The starting design is a nanobody (VHH) of 118 residues, set against the molecular chaperone DnaJ from Aliarcobacter cryaerophilus, possibly just one domain of it.

Target sequence: MNYDDFIKAVELFGIISNMSKKDIKKRYLKLSKKYHPDMSGGSNEKFMELKKSYEILQEYMDSYNFSFEESEFKKQFPAFTNYKNWVK

Starting design: EVQLVESGGGLVQAGGSLRLSCAASGSDFDAVTSRWYRQAPGKQRELVASITSDGLPGYVDSVKGRFTISRDNAENTLYLQMNSLKPEDTAVYYCWDMYYVGGFTDYWGQGTQVTVSS

This is the structural model for those sequences.
Amino acid sequence: MNYDDFIKAVELFGIISNMSKKDIKKRYLKLSKKYHPDMSGGSNEKFMELKKSYEILQEYMDSYNFSFEESEFKKQFPAFTNYKNWVK
Amino acid sequence: EVQLVESGGGLVQAGGSLRLSCAASGSDFDAVTSRWYRQAPGKQRELVASITSDGLPGYVDSVKGRFTISRDNAENTLYLQMNSLKPEDTAVYYCWDMYYVGGFTDYWGQGTQVTVSS
């Protein structure tokens, strides 16, 4: 919710710059398995705090206003800008 | 109490390599996430690389393909392998670890100087 909690979630998940929603989820699943209460390095408190941090990132992503303009598509998928010319 | 100590800095010619180490002491547990930062004279501290405890690394664009972050959990030591060094890589390099200590809490090392001569 606040910026401090958001930044801590970004740091906790090892996010450097841009990261896809798919990759953030993949990282959450790996970390949650490692820190699950049944694991020697896990605990209920650690697991739940990790989950809360993931929920902060999910709220950010769910609330994000995407651009659907051609310029953003070309920026995100430069390899696909010429693909249309080769489709059979 | 967690203490982080960097080592491996020094003077190297452009194109050369260095391996930085960050030894953690005073922890009974592994870091959840670790990072390397650097600060060049007159510039703001900048993020260089990050690695989560599950071994997934990340890098800023300026170091991708040249730097490798890794962690040896048995030795509780974070590494930064720096290859193809450039004068613009000259900075004080800091390690940063996040541990669960009554919550997720970050700790900083004191830094190690890396100087890359042309």

Residues are numbered sequentially along each chain, not by an antibody scheme. All structures and binding outcomes here are computed predictions, and none has been measured.

The binder's Val32, Thr33, Met98 and Phe104 gather around target Leu12. Its Arg35 and Trp96 lie against target Glu11, and Arg35 also hydrogen-bonds to the backbone of target Ile15. CDR2 runs from target Gly14 and Ile16 to a basic stretch holding Arg27, Lys30 and Lys34, while framework Leu47 also meets target Ile16. In CDR3, Tyr100 rests across target Glu45, Lys46 and Glu49.

## Variant 1

With p.Ser50Val, p.Ser53Glu and p.Gly58Ala, the design ranks about level with the start, which is retained. Val50 keeps the serine's contacts, and Ala58 sits more fully against target Ile16. Glu53 stays beside target Lys34 but gives up the hydrogen bond to target Tyr35. Binder Asp54 gains a salt bridge to target Lys30 while Thr33 leaves target Leu12, so gains and losses may cancel.

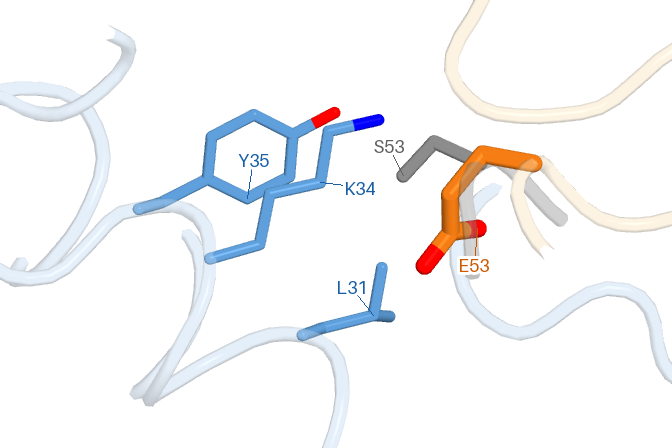
The p.Ser53Glu site, with the old side chain in gray, the new one in orange and target Leu31, Lys34 and Tyr35 in blue. In every panel, a dashed line is a polar contact in that particular model; the discussion ignores those that don't recur across predictions.

## Variant 2

Combining p.Ser50Gly, p.Asp54Tyr and p.Pro57Lys gives a design expected to be a much weaker binder, and it is dropped. It cannot be placed reliably on the target. Ser50 had touched target Gly14 and Ile16, and Asp54 target Lys30. Removing an acid and adding a lysine near this basic stretch may be unfavorable.

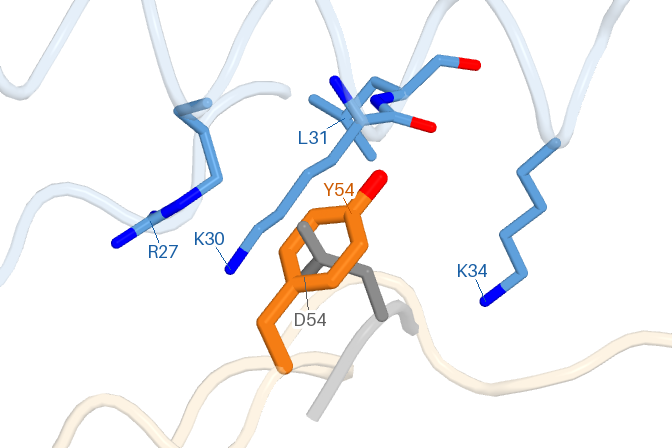
The p.Asp54Tyr site with target Arg27, Lys30, Leu31 and Lys34.

## Variant 3

The pair p.Val32Tyr and p.Phe104Glu ranks far worse and is set aside. No dependable binding position emerges. Both original side chains touched target Leu12, and a glutamate replacing Phe104 would put charge against that leucine and near target Glu49. This is a plausible cause, though Tyr32 may contribute.

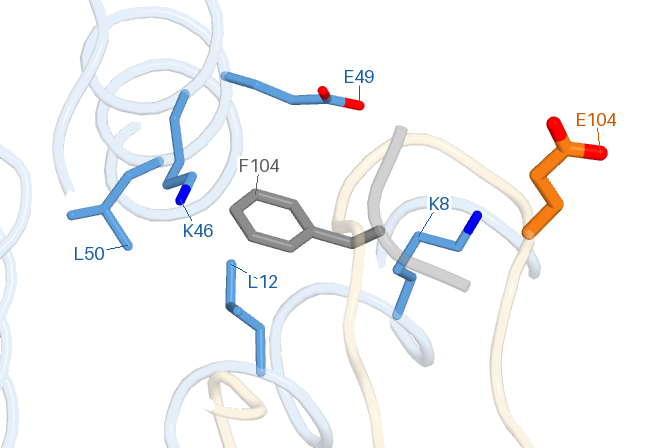
The p.Phe104Glu site, overlaid on the earlier design's pose, with target Lys8, Leu12, Lys46, Glu49 and Leu50.

## Variant 4

Carrying p.Ala31Leu, p.Thr33Asp and p.Tyr100Arg, the nanobody is predicted to bind much more weakly, so the start stands. Its placement is uncertain. Asp33 would bring charge to target Leu12, where the threonine had rested. Arg100 might seem to suit target Glu45 and Glu49, but it sacrifices the ring that lay across them and Lys46.

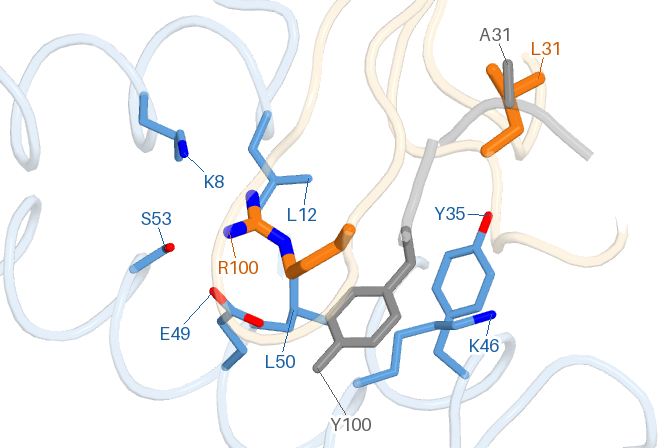
The p.Tyr100Arg and p.Ala31Leu sites, overlaid on the earlier design's pose, with target residues including Tyr35, Lys46 and Glu49.

## Variant 5

The mutations p.Ala31Arg, p.Pro57Thr and p.Asp106Ser leave the ranking essentially unchanged and are not kept. None of the new side chains holds a lasting target contact. Elsewhere, binder Asp30 forms a salt bridge with target Lys46, but Val32 slips off target Leu12 and Tyr35, apparently an even trade.

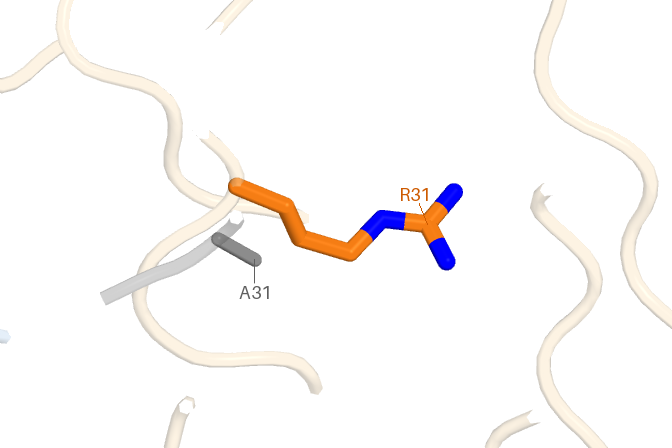
The p.Ala31Arg site, with no target residue near enough to be drawn.

## Variant 6

Introducing p.Asp28Asn, p.Pro57Thr and p.Val101Thr makes little difference to predicted binding, and the start remains the best design so far. Positions 28 and 101 stay clear of the target, and 57 only grazes target Arg27. Binder Tyr100 loses its hydrogen bond to target Glu49 amid other small shifts, hinting that this bond is dispensable.

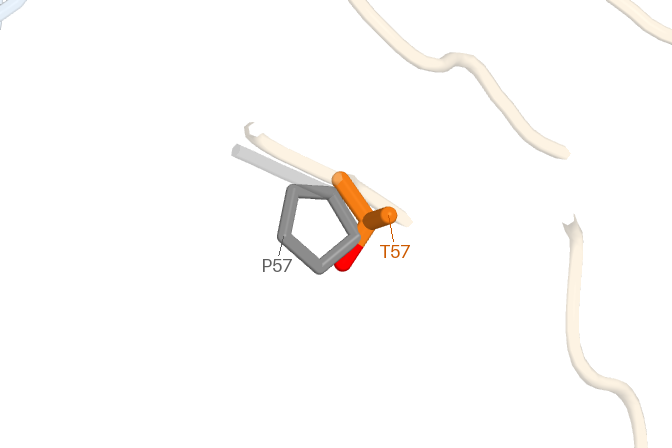
The p.Pro57Thr site, with no target residue close enough to show.

## Variant 7

With p.Phe29Gln, p.Tyr100Phe and p.Thr105Val, the design ranks better and becomes the best design so far. Phe100 covers target Glu45, Lys46 and Glu49 as the tyrosine did, without the hydrogen bond. The ring, which can lie along the aliphatic parts of charged side chains, therefore seems sufficient. Gln29 brushes target Lys46, Val105 makes no lasting contact, and binder Phe104 now reaches target Leu50. All three mutations go forward, with none individually credited.

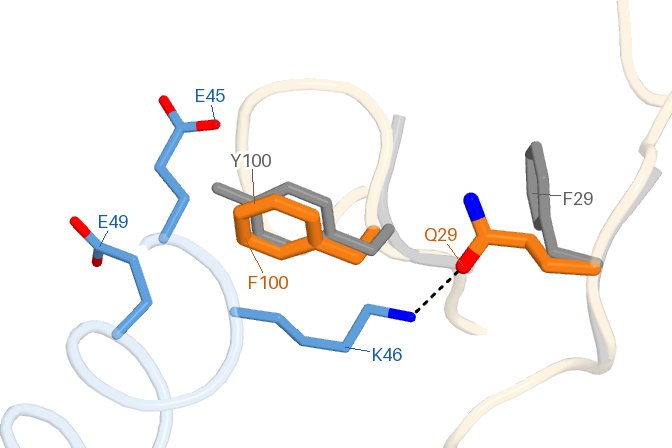
The p.Tyr100Phe and p.Phe29Gln sites with target Glu45, Lys46 and Glu49.

## Variant 8

Adding p.Thr52Asn, p.Gly58Ile and p.Phe104Tyr yields what is expected to be a far weaker binder than variant 7, and they are discarded. The modelled complex is unreliable. Thr52 had lain against target Phe13 and Arg27. Isoleucine may crowd target Ile16 where alanine fitted, and the Tyr104 hydroxyl may be poorly accommodated near target Leu12 and Leu50.

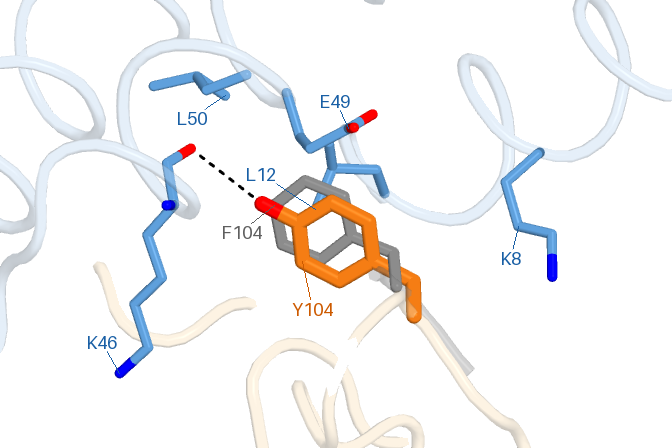
The p.Phe104Tyr site with target Lys8, Leu12, Lys46, Glu49 and Leu50.

## Variant 9

The set p.Val32Gly, p.Pro57Thr, p.Gly58Glu and p.Phe100Val ranks far below variant 7 and goes no further. No trustworthy arrangement is found. Gly32 removes the side chain that met target Leu12 and Tyr35, and Val100 is probably too short to replace the ring. Glu58 adds charge near target Ile16. Thr57 is the least likely cause, having been tolerated before.

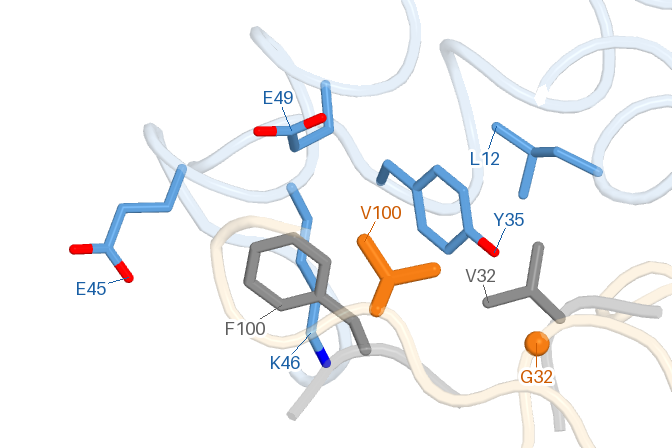
The p.Phe100Val and p.Val32Gly sites with target Leu12, Tyr35, Glu45, Lys46 and Glu49.

## Variant 10

Together, p.Thr52Glu and p.Tyr59Trp are predicted to make the design bind more weakly, so variant 7 stays. Glu52 forms a salt bridge with target Arg27 but loses the threonine's contact with target Phe13. Trp59, like the tyrosine, only skims target Ile16. Binder Val32 leaves target Leu12, hydrogen bonds from Thr33 and Ser53 disappear, and Asp106 comes near the like-charged target Glu11. The salt bridge apparently cannot repay these losses.

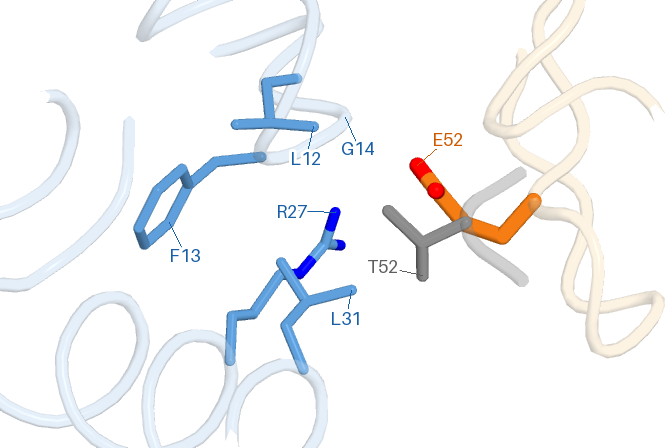
The p.Thr52Glu site with target Leu12, Phe13, Gly14, Arg27 and Leu31.

## Variant 11

A design bearing p.Trp96Arg and p.Phe100Gly ranks much worse and is not retained. It finds no convincing position on the target. The mutations remove rings that lay against target Glu11 and across target Glu45, Lys46 and Glu49. Any attraction between Arg96 and target Glu11 seems insufficient to replace that surface.

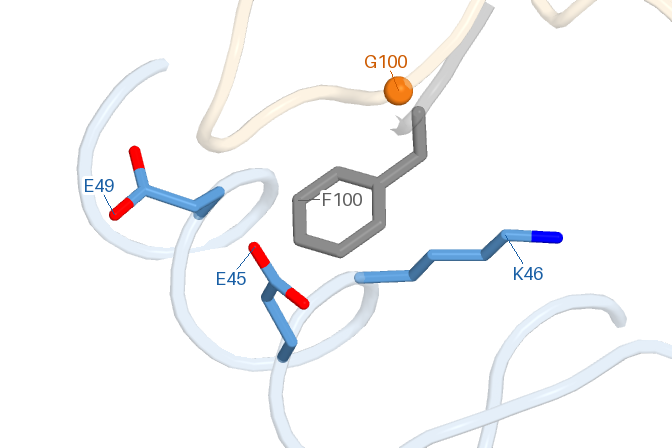
The p.Phe100Gly site with target Glu45, Lys46 and Glu49.

## Variant 12

With p.Val32Phe, p.Thr33Ala, p.Ser53Gly and p.Leu56Phe, the nanobody is expected to be a stronger binder than variant 7, and all four are carried forward. Phe32 keeps target Leu12 and Tyr35 and extends to Lys46, while Ala33 gives up the threonine's hydrogen bond to the target backbone. Gly53 trades the serine's bond to target Tyr35 for one from its own backbone to target Lys34.

Phe56 lies against target Arg27 as the leucine did, and that arginine now also takes a hydrogen bond from binder Thr52 and a salt bridge from Asp54. Larger rings beside smaller neighbors may let the loops settle more closely, though no single mutation is isolated.

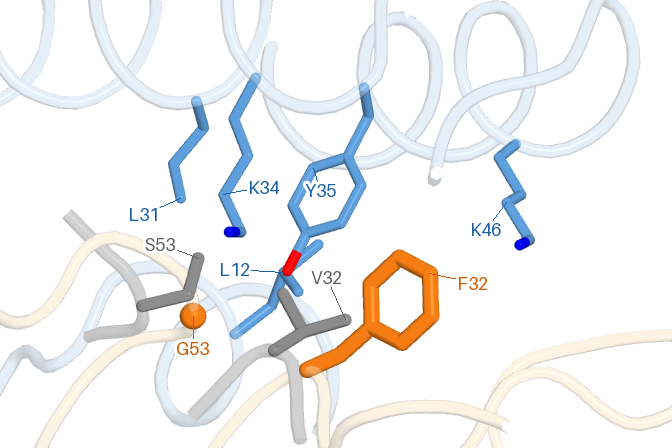
The p.Val32Phe and p.Ser53Gly sites with target Leu12, Leu31, Lys34, Tyr35 and Lys46.

## Variant 13

The pair p.Pro57Thr and p.Tyr59Ser is predicted to bind more tightly than variant 12, giving a new best design so far. Their own contacts do not explain this: position 57 still has no lasting partner, and 59 still just grazes target Ile16. Binder Phe56, however, now reaches target Gly14 and Met19, suggesting an indirect adjustment of CDR2. Thr57 brought no gain in earlier combinations, so Ser59 or the changed background may matter.

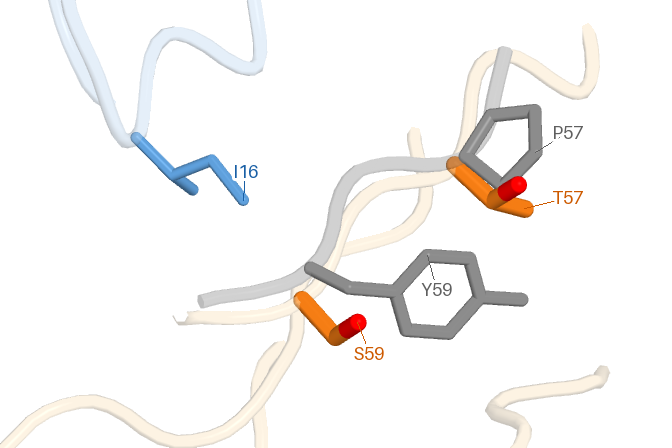
The p.Tyr59Ser and p.Pro57Thr sites with target Ile16.

## Variant 14

After p.Gly53Arg and p.Asp54Glu, the design ranks far worse than variant 13, which is kept. Arg53 loses the glycine's backbone bond and only brushes target Lys34 and Tyr35. Glu54 moves its salt bridge from target Arg27 to Lys34 and adds hydrogen bonds. Meanwhile, binder Thr52 loses its bond to target Arg27, Phe32 leaves target Leu12, and Phe56 leaves target Gly14. The new polar contacts seem to come at the price of a displaced loop.

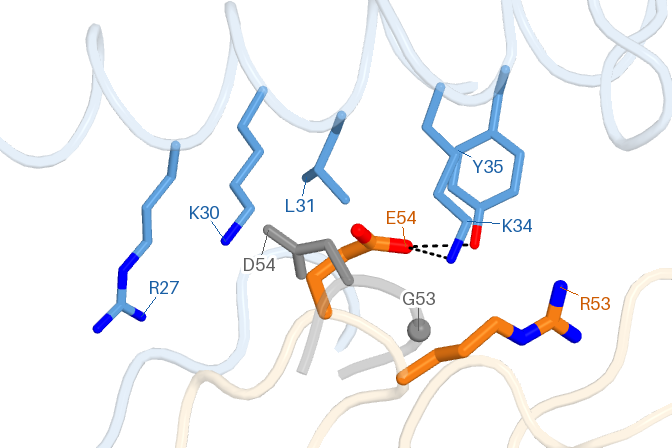
The p.Asp54Glu and p.Gly53Arg sites with target Arg27, Lys30, Leu31, Lys34 and Tyr35.

## Variant 15

Applying p.Ala33Ser, p.Gly53Ser, p.Ser59Tyr and p.Phe100Tyr gives a weaker expected binder, and variant 13 stands. Ser33, Ser53 and Tyr100 hydrogen-bond to the target's Glu11 backbone, Tyr35 and Glu49 respectively, while Tyr59 remains marginal. The binder loses contacts from Asp54 to target Leu31, Phe56 to target Gly14 and Met98 to target Lys8. Hydroxyls already bond well with water, so their new bonds may be worth less than the lost packing.

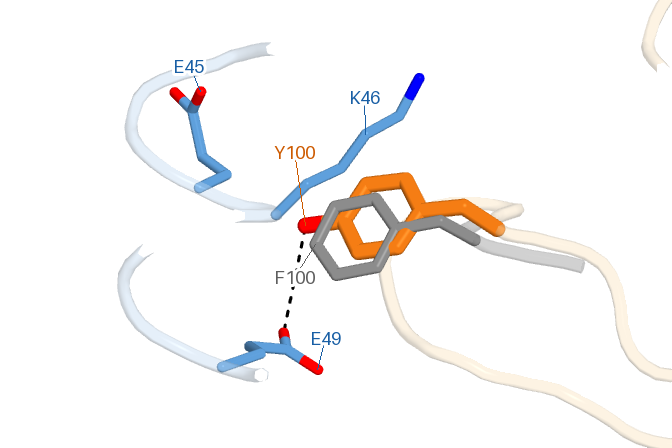
The p.Phe100Tyr site with target Glu45, Lys46 and Glu49.

## Variant 16

With p.Arg35Leu and p.Gly53Asn, predicted binding is much weaker, and neither is adopted. Leu35 still touches target Glu11, but it cannot offer an opposite charge or the arginine's hydrogen bond to the target Ile15 backbone. Asn53 bonds to target Lys34 in place of the glycine's backbone, and binder Phe56 again leaves target Gly14. New bonds from binder Tyr37 and Ser50 appear not to compensate.

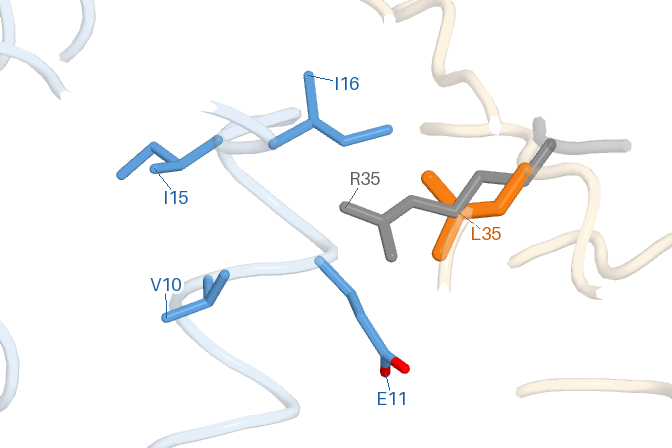
The p.Arg35Leu site with target Val10, Glu11, Ile15 and Ile16.

## Variant 17

The combination p.Ala33Lys, p.Gly53Gln and p.Phe104Asp ranks far below variant 13 and is dropped. Its position on the target is unresolved. Lys33 and Asp104 would both put charge beside target Leu12, with the aspartate also near target Glu49, echoing variant 3. Gln53 may additionally disturb the backbone approach to target Lys34.

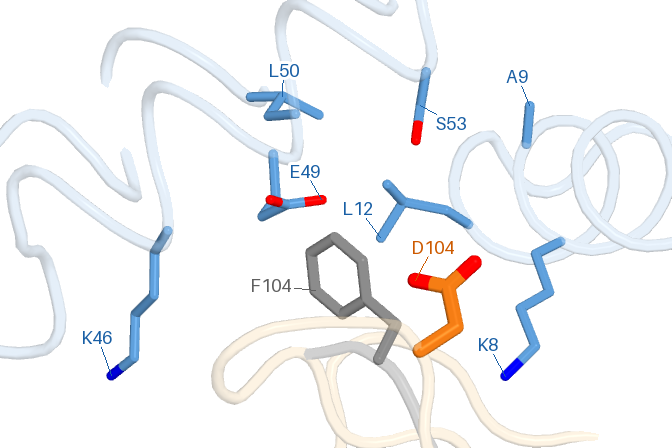
The p.Phe104Asp site, overlaid on the earlier design's pose, with target residues including Lys8, Leu12 and Glu49.

## Variant 18

Given p.Thr52Trp and p.Phe56Tyr, the nanobody is expected to be a much weaker binder, so variant 13 is retained. Trp52 abandons target Arg27, bonding to the target Leu12 backbone and covering target Gly14. Tyr56 keeps target Arg27 but loses Gly14 and Met19, and binder Arg35 loses its bond to target Ile15. The bulky indole may be displacing its neighbors despite new contacts elsewhere.

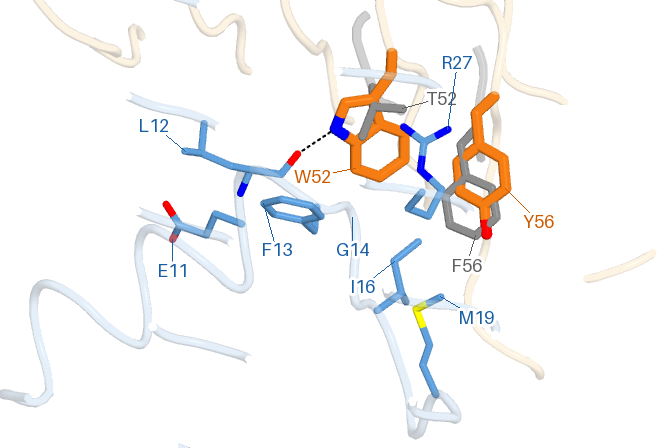
The p.Thr52Trp and p.Phe56Tyr sites with target residues including Leu12, Gly14, Met19 and Arg27.

## The resulting design

Variant 13 is the best overall, combining its own mutations with those of variants 7 and 12. It ranks far better than the start, and its interface is predicted with confidence.

Final sequence: EVQLVESGGGLVQAGGSLRLSCAASGSDQDAFASRWYRQAPGKQRELVASITGDGFTGSVDSVKGRFTISRDNAENTLYLQMNSLKPEDTAVYYCWDMYFVGGFVDYWGQGTQVTVSS

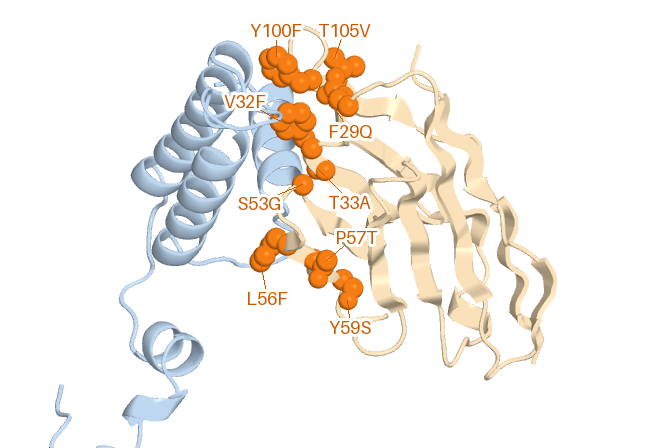
The whole final complex, with the target in pale blue, the binder in pale orange and side chains that differ from the start as orange spheres.

## What the predictions favor

Every variant changes several residues, so these preferences are inferences. The predictions favor nonpolar cover for target Leu12 from binder Phe32, Met98 and Phe104, with a small, uncharged residue at 33. They favor a ring at 100, preferably phenylalanine, across target Glu45, Lys46 and Glu49. Binder Trp96 and Arg35 stay against target Glu11, the arginine also bonding to the target Ile15 backbone, and Leu47 meets target Ile16.

In CDR2, they favor compact Thr52 and Asp54 engaging target Arg27, Gly53 bringing its backbone to target Lys34, and Phe56 spanning target Gly14, Met19 and Arg27. Thr57 and Ser59 may help indirectly.

The changes to avoid are charge beside target Leu12, any tested replacement of Phe104 or Thr52, loss of the ring at 100, and bulk at 58. Side chains at 53 also fare poorly once the rest of the favored CDR2 is in place. Extra hydrogen bonds and salt bridges bring no predicted benefit when they cost existing packing.